Researcher: The target is a putative high mobility group protein B3-like protein from Kluyveromyces, possibly just one domain of it. What is its site like?

Target sequence: MLFKRFLSITPITSQAAATAIKPKRPPTAFSYYFKQNVKQICEANNVKTVDAMKIAGEKWRSFSESEKQKYFDEVKPLLENYQAQLKEFEKNLPPKRPATSFGLYLKEVSPDRRAQNPGLNQVEIMKLVSNEWKNMDESLKNKYREQFAEQLAVYNKAVEKFKKSA

Starting minibinder, 77 residues: SYYLPEEFVIALMGYSERVRDLFRDAYEALNEYAEREGIPRAEVLRRMRILVEILEDLEEEGDRIDALEYYIRVLRQ

The predicted pose of the binder on its target:
Amino acid sequence: MLFKRFLSITPITSQAAATAIKPKRPPTAFSYYFKQNVKQICEANNVKTVDAMKIAGEKWRSFSESEKQKYFDEVKPLLENYQAQLKEFEKNLPPKRPATSFGLYLKEVSPDRRAQNPGLNQVEIMKLVSNEWKNMDESLKNKYREQFAEQLAVYNKAVEKFKKSA
Amino acid sequence: SYYLPEEFVIALMGYSERVRDLFRDAYEALNEYAEREGIPRAEVLRRMRILVEILEDLEEEGDRIDALEYYIRVLRQ
């Protein structure tokens, strides 16, 4: 059931006249392996799905490249179809969603945090900022949430107009 | 195309399809950046683990999406 849901994405290129629908990314080779084996792993080890995935990860790491290859071969055409669908979707993009409350904060402070920490790379700066956000007083967070809500209202009107012109 | 290591598939199991998709895109962007900048694979993986920590700091899906999109954008500048 779940595997078929991931595989049901129709390539946009075969439906050139159809309205663009954002394609879904197919499973990774490991995710594909897990889905085929989750029931067996749960039953054999008397565990729930979360623990079964950890066991599957351990088994996956023990597989030879040859054993892994069959799973890569099975997902490869799904990935290729997804990439083709994505290219067609990107030709007619909907309006961009506005930055969220955290996104607004991140954009506001990142230049200063980079200047204050010239030895840190991009993700390390983002970690500083996300930690600041995590510990930020709720009243300050609400200020950014209000800014987001205003931008979201504008975005929703733009999406409605986009749908009518499509 | 870069396949996502299983440690990250496991770490992201509880996140939405949108977040997982963007995480894969961030991994691609970082590998492209690493090829340009001469960053070794061990450091690529370390940075992706920090990205997982960032997602854990953020409680709302919208914030996670924005963080991921921001990272992709700065890597590709």

Modeller: The site spans several helices and loops, mixing lysines and arginines with hydrophobic side chains. All structures and binding effects here are computed predictions, not measurements.

Researcher: What does R46Y do in the binder's third helix?

Modeller: It ranks about the same. Arginine's salt bridge to target Glu124 becomes a tyrosine hydrogen bond, which may compensate. A variant replaces the working design only if it ranks better.

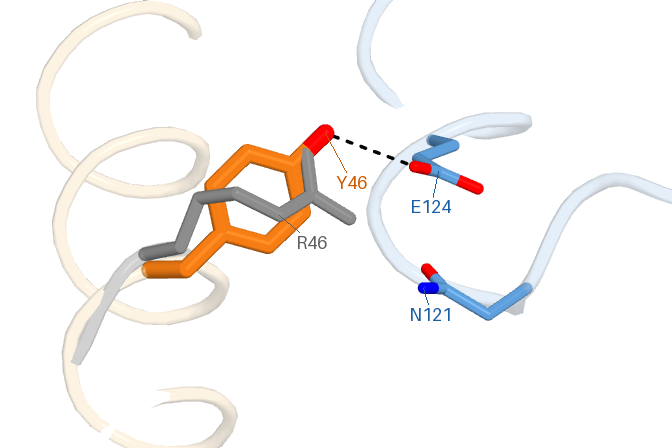
R46Y is shown with the old side chain gray, the new one orange, and target Asn121 and Glu124 blue. Only one of the repeated predictions is pictured each time, with dashes for its possible hydrogen bonds; a bond that most other predictions lack is treated as absent in the text.

Researcher: And D21E, in the second helix?

Modeller: The ranking hardly moves. Aspartate forms a salt bridge with target Arg25, whereas the longer glutamate only grazes it, so that bridge seems dispensable.

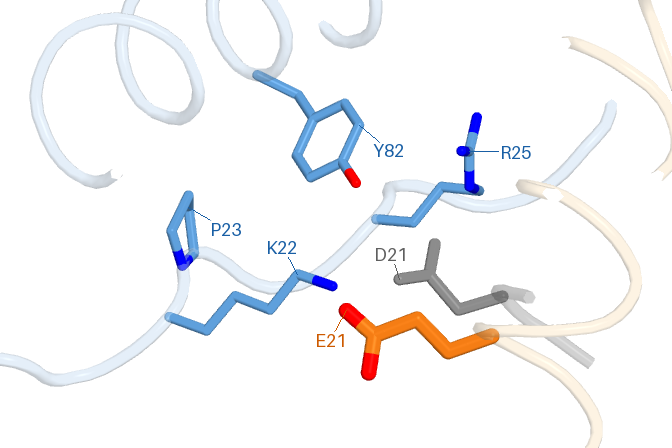
D21E is shown with target Lys22, Pro23, Arg25 and Tyr82.

Researcher: What about Y33F, further along that helix?

Modeller: It ranks level with the working design. Removing the hydroxyl costs a hydrogen bond to target Gln122, apparently a minor one.

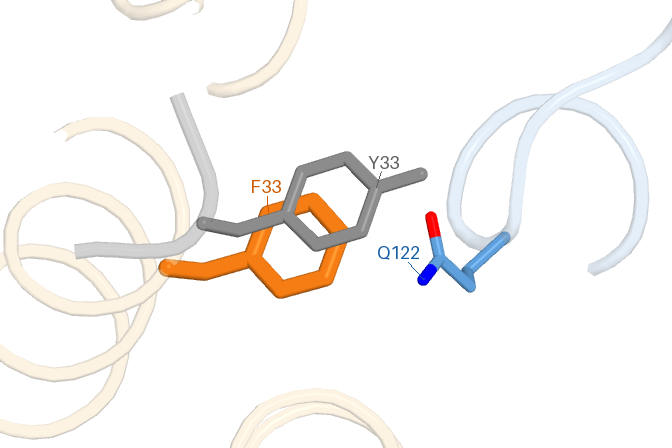
Y33F is shown beside target Gln122.

Researcher: Suppose R47K and L51Y come together in the third helix.

Modeller: That variant ranks far worse. Binder Arg47 and Leu51 both rest against target Val123, with Arg47 also reaching target Asn121. Afterwards the binder cannot be placed reliably. Tyrosine might crowd this patch, but neither substitution can be blamed alone.

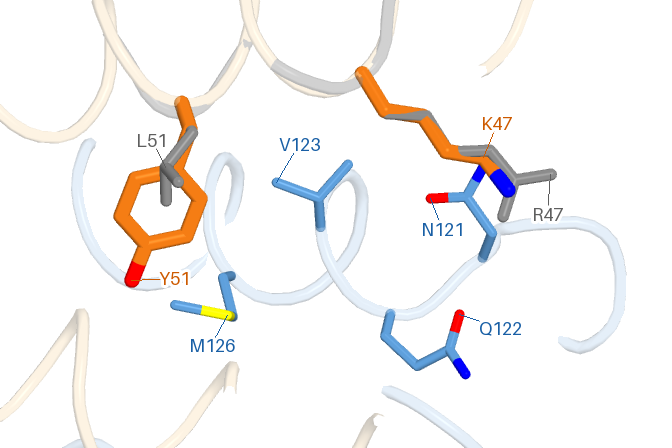
R47K and L51Y are laid onto the earlier pose, near target Asn121, Gln122, Val123 and Met126.

Researcher: How does I54N fare, a turn further on?

Modeller: Its rank is essentially unchanged. Isoleucine lies against target Met126, Lys127 and Ser130. The similarly sized asparagine keeps the first two and hydrogen bonds to the backbone of target Val123, perhaps offsetting lost hydrophobic contact.

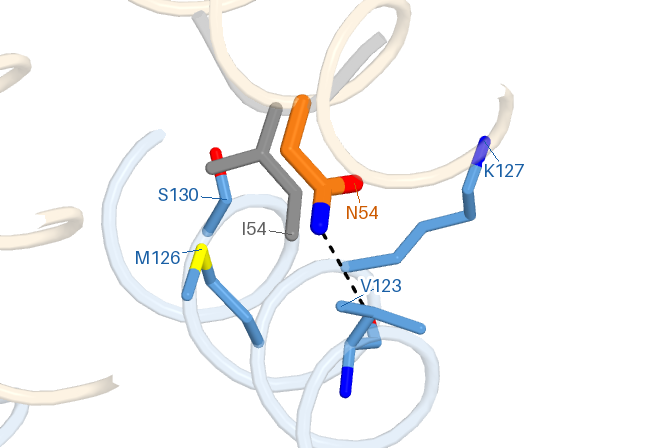
I54N is shown with target Val123, Met126, Lys127 and Ser130.

Researcher: And I54Y at the same position?

Modeller: This one ranks worse. Tyrosine touches the same residues as isoleucine, but binder Ile50 and Glu53 stop packing against target Lys127. Asparagine loses that packing too, though there Glu53 gains a salt bridge. Bulk may therefore matter more here than polarity.

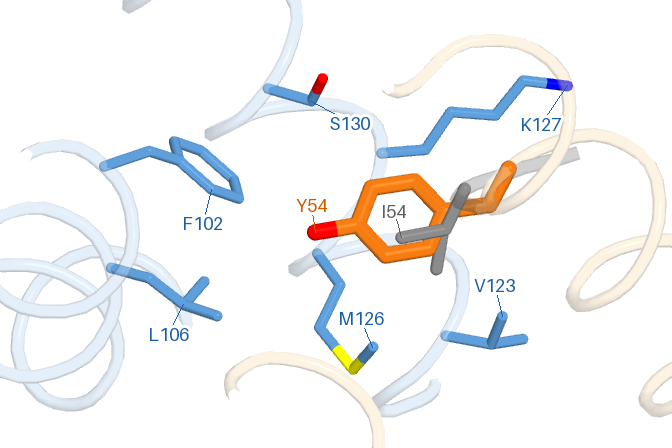
I54Y is shown among target residues including Met126, Lys127 and Ser130.

Researcher: What happens with D66S in the fourth helix?

Modeller: It ranks better and becomes the working design. Serine keeps aspartate's hydrogen bonds to the backbone and side chain of target Thr100, while giving up packing there and against target Ala99 and Gly103. A small, neutral hydroxyl plausibly fits this loop without the cost of partly burying a charge.

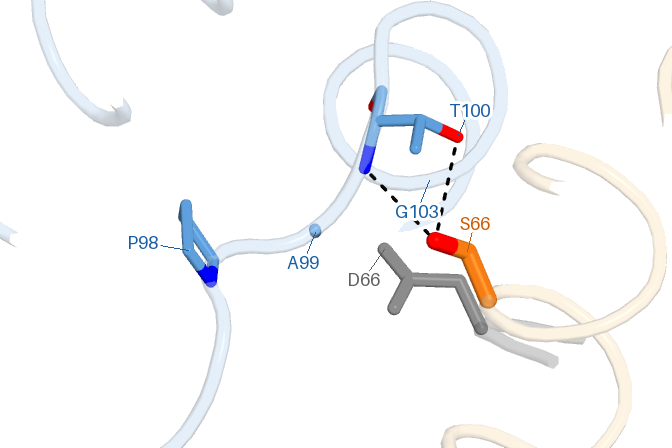
D66S is shown with target Pro98, Ala99, Thr100 and Gly103.

Researcher: Take I50E in the third helix, with E60R in the following loop.

Modeller: Together they leave the rank much as it is. Binder Glu50 retains isoleucine's contact with target Val123, loses target Lys127 and approaches the like-charged target Glu124. Binder Arg60 gives up glutamate's salt bridge to target Arg145. The contacts don't explain this tolerance.

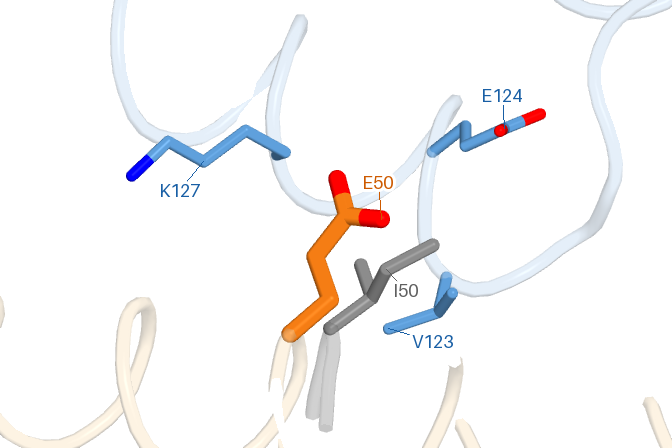
I50E is shown with target Val123, Glu124 and Lys127.

Researcher: What of G62V with Y70V, both in the fourth helix?

Modeller: The pair ranks worse. Binder Val62 touches target Thr100 but lacks glycine's backbone hydrogen bond to it. Binder Val70 still meets target Leu106 and Met126, yet loses tyrosine's contact with target Lys107 and hydrogen bonds to target Ser110 and Arg114. Either substitution could be responsible.

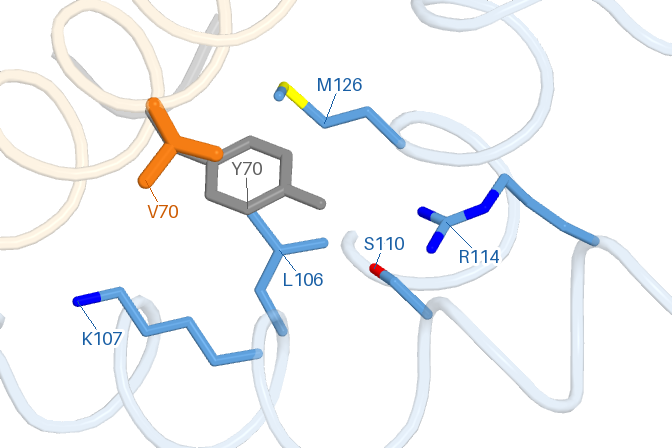
Y70V is shown with target Leu106, Lys107, Ser110, Arg114 and Met126.

Researcher: And R24Q, back in the second helix?

Modeller: There is no real change in rank. Glutamine still lies against target Arg25, removing a pairing of positive charges but also a hydrogen bond to the backbone of target Pro26. The effects may cancel.

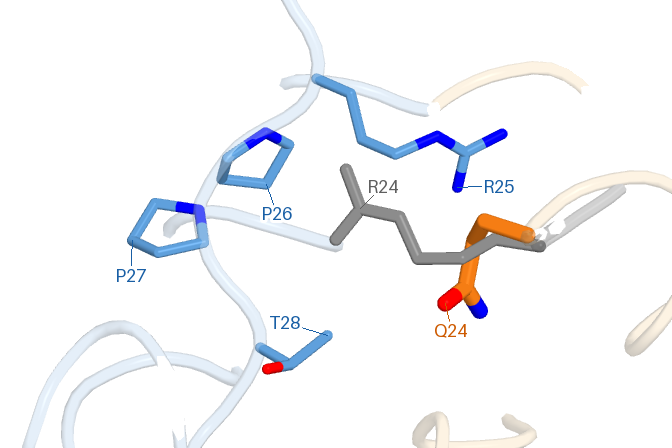
R24Q is shown with target Arg25, Pro26, Pro27 and Thr28.

Researcher: How about Y71Q in the fourth helix?

Modeller: It ranks similarly. Tyrosine covers target Gln122, Val123 and Met126, while glutamine keeps only Val123. The pose also shifts, bringing binder Glu35 and Arg36 against target Phe30, so new contacts may mask a local loss.

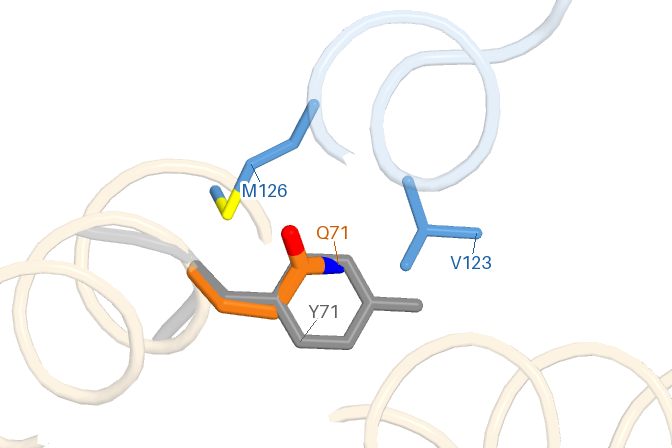
Y71Q is shown near target Val123 and Met126, with the old binder laid onto the new pose.

Researcher: What if R24A accompanies D57W, in the third helix?

Modeller: The ranking holds roughly steady. Binder Ala24 still touches target Arg25, without arginine's like charge or backbone hydrogen bond. Binder Trp57 rests on target Ser130 and Lys134, but loses aspartate's hydrogen bond to the former and salt bridges to target Lys127 and Lys134. A new bridge from binder Glu53 to target Lys127 may compensate.

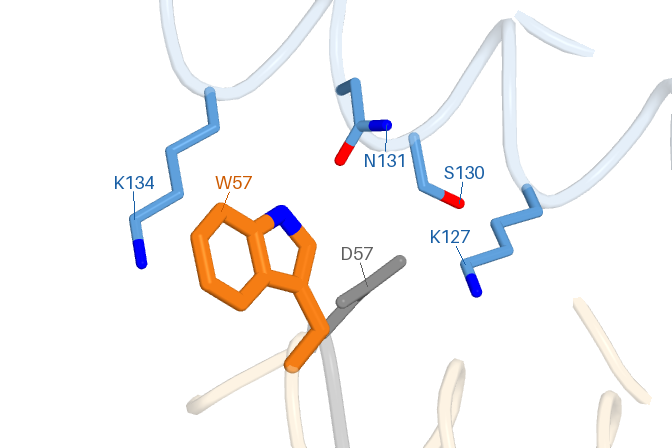
D57W is shown with target Lys127, Ser130, Asn131 and Lys134.

Researcher: Where does A67V, in the fourth helix, rank?

Modeller: Worse than the working design. Both side chains touch target Phe102, so the contacts offer no explanation. Branched valine may fit poorly, and it favors helices less than alanine does.

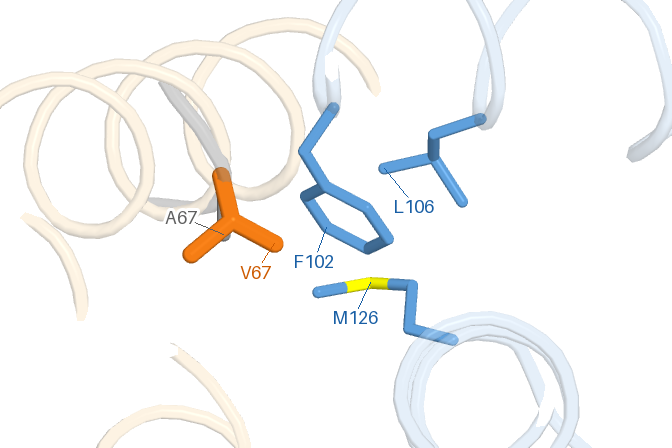
A67V is shown with target Phe102, Leu106 and Met126.

Researcher: What about R18E with R24Q in the second helix?

Modeller: This variant ranks better, and both substitutions carry forward. Binder Arg18 sits near the like-charged target Lys22, whereas Glu18 forms a salt bridge with target Arg97, which also gains packing from binder Ile65 and a bridge from binder Glu69. Binder Gln24 again simply rests on target Arg25. Since R24Q alone makes little difference, the charge reversal probably drives the gain, though the two could cooperate.

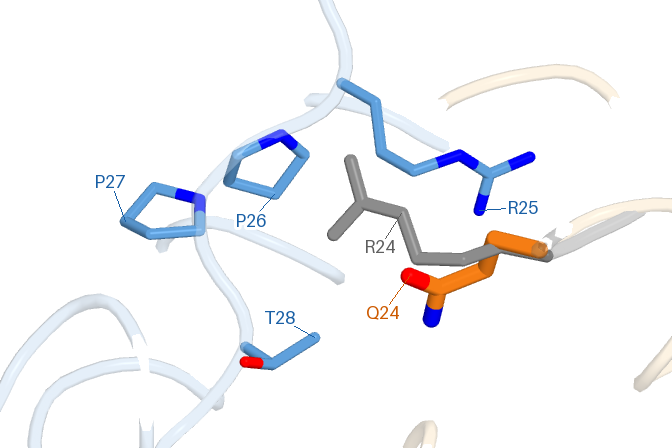
R24Q is shown beside target Arg25, Pro26, Pro27 and Thr28.

Researcher: And V9D in the first helix?

Modeller: It ranks better and joins the working design. Valine touches target Phe30 and Met53. Aspartate keeps the Phe30 contact and hydrogen bonds to target Thr28 and Ser31, apparently satisfying hydroxyls at the edge of a hydrophobic patch.

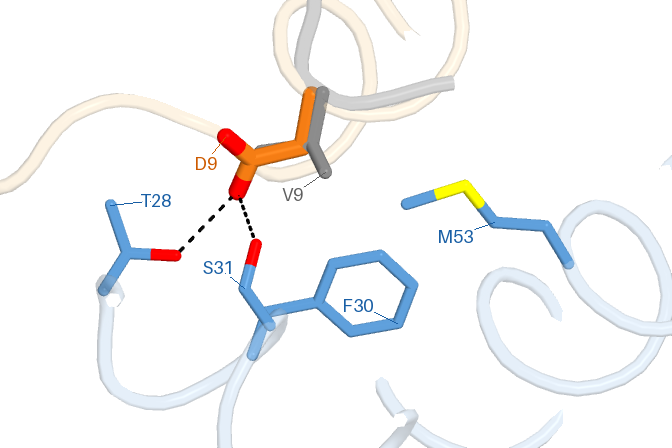
V9D is shown with target Thr28, Phe30, Ser31 and Met53.

Researcher: What does E18G do?

Modeller: With glycine, the design ranks worse. Target Arg97 loses its salt bridges to both binder Glu18 and Glu69, supporting the idea that an acid helps here. Glycine may also loosen the helix.

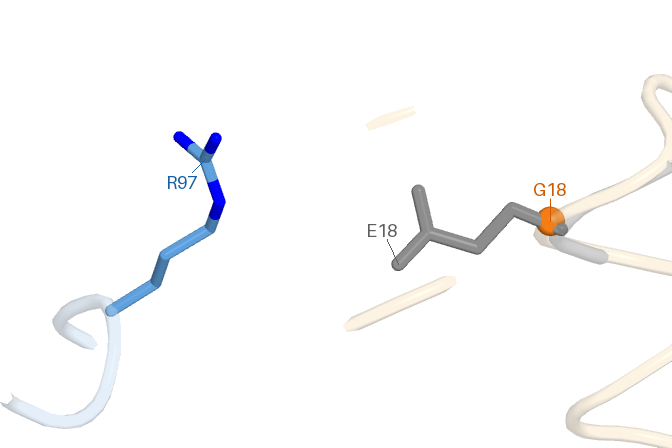
E18G is shown with target Arg97.

Researcher: How does E53D fare in the third helix?

Modeller: It ranks about equally. The shorter aspartate preserves both the negative charge and the contact with target Lys127.

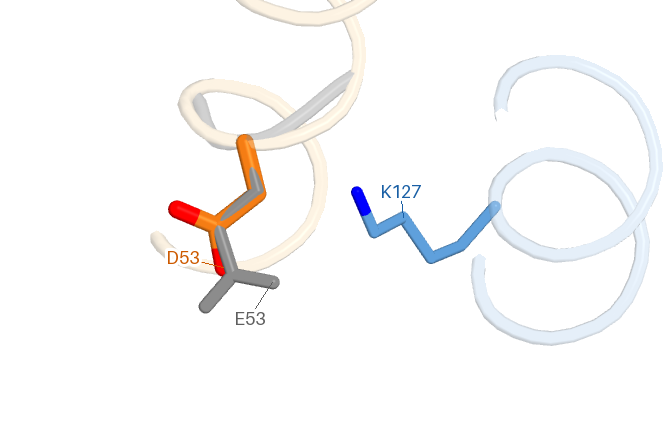
E53D is shown with target Lys127.

Researcher: And E53L?

Modeller: That ranks worse. Leucine still touches target Lys127 but is uncharged. Since either acid serves, attraction to that lysine may matter even without a steady salt bridge.

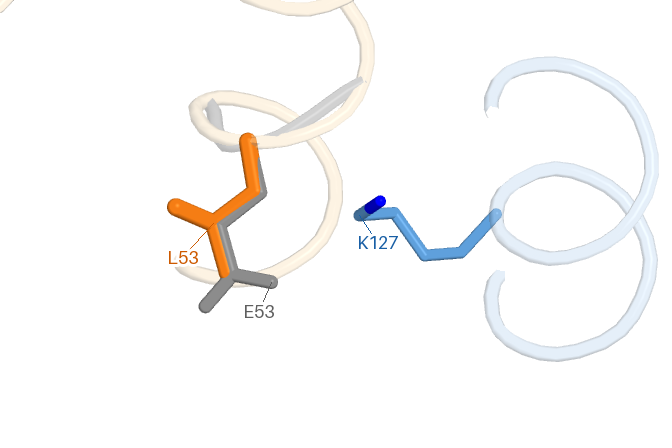
E53L is shown with target Lys127.

Researcher: Which design comes out best overall?

Modeller: The one carrying V9D, R18E, R24Q and D66S. It ranks far better than the start, and its interface is predicted with confidence.

Final sequence: SYYLPEEFDIALMGYSEEVRDLFQDAYEALNEYAEREGIPRAEVLRRMRILVEILEDLEEEGDRISALEYYIRVLRQ

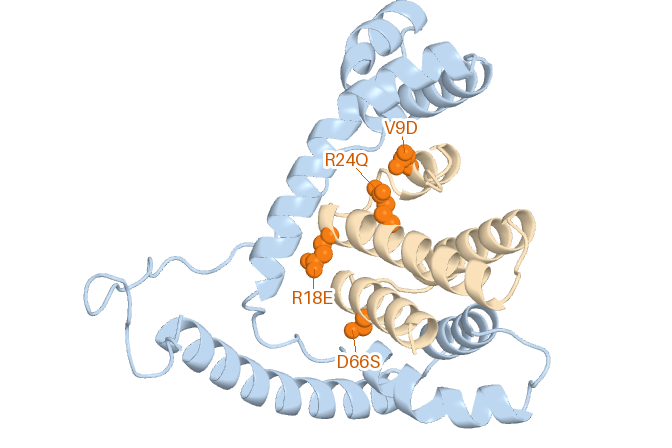
The final complex shows the target pale blue and the binder pale orange, with side chains that differ from the start as orange spheres.

Researcher: So what does this target want from a binder?

Modeller: The predictions favor hydrophobic contacts bordered by well-placed acids. Binder Ile10 and Met13 cover the patch around target Met53, binder Leu58 and Ala67 meet target Phe102, and binder Arg47, Leu51 and Ile54 lie along target Val123 and Met126. Binder Tyr70 supplies both packing and hydrogen bonds.

On the polar side, they favor binder aspartate at 9 for target Thr28 and Ser31, glutamate at 18 for target Arg97, either acid at 53 beside target Lys127, and a small hydroxyl at 66 for target Thr100.

In the binder, they disfavor tyrosine's bulk at 54, valine at 67, glycine at 18 and leucine at 53, along with G62V paired with Y70V and, above all, R47K paired with L51Y.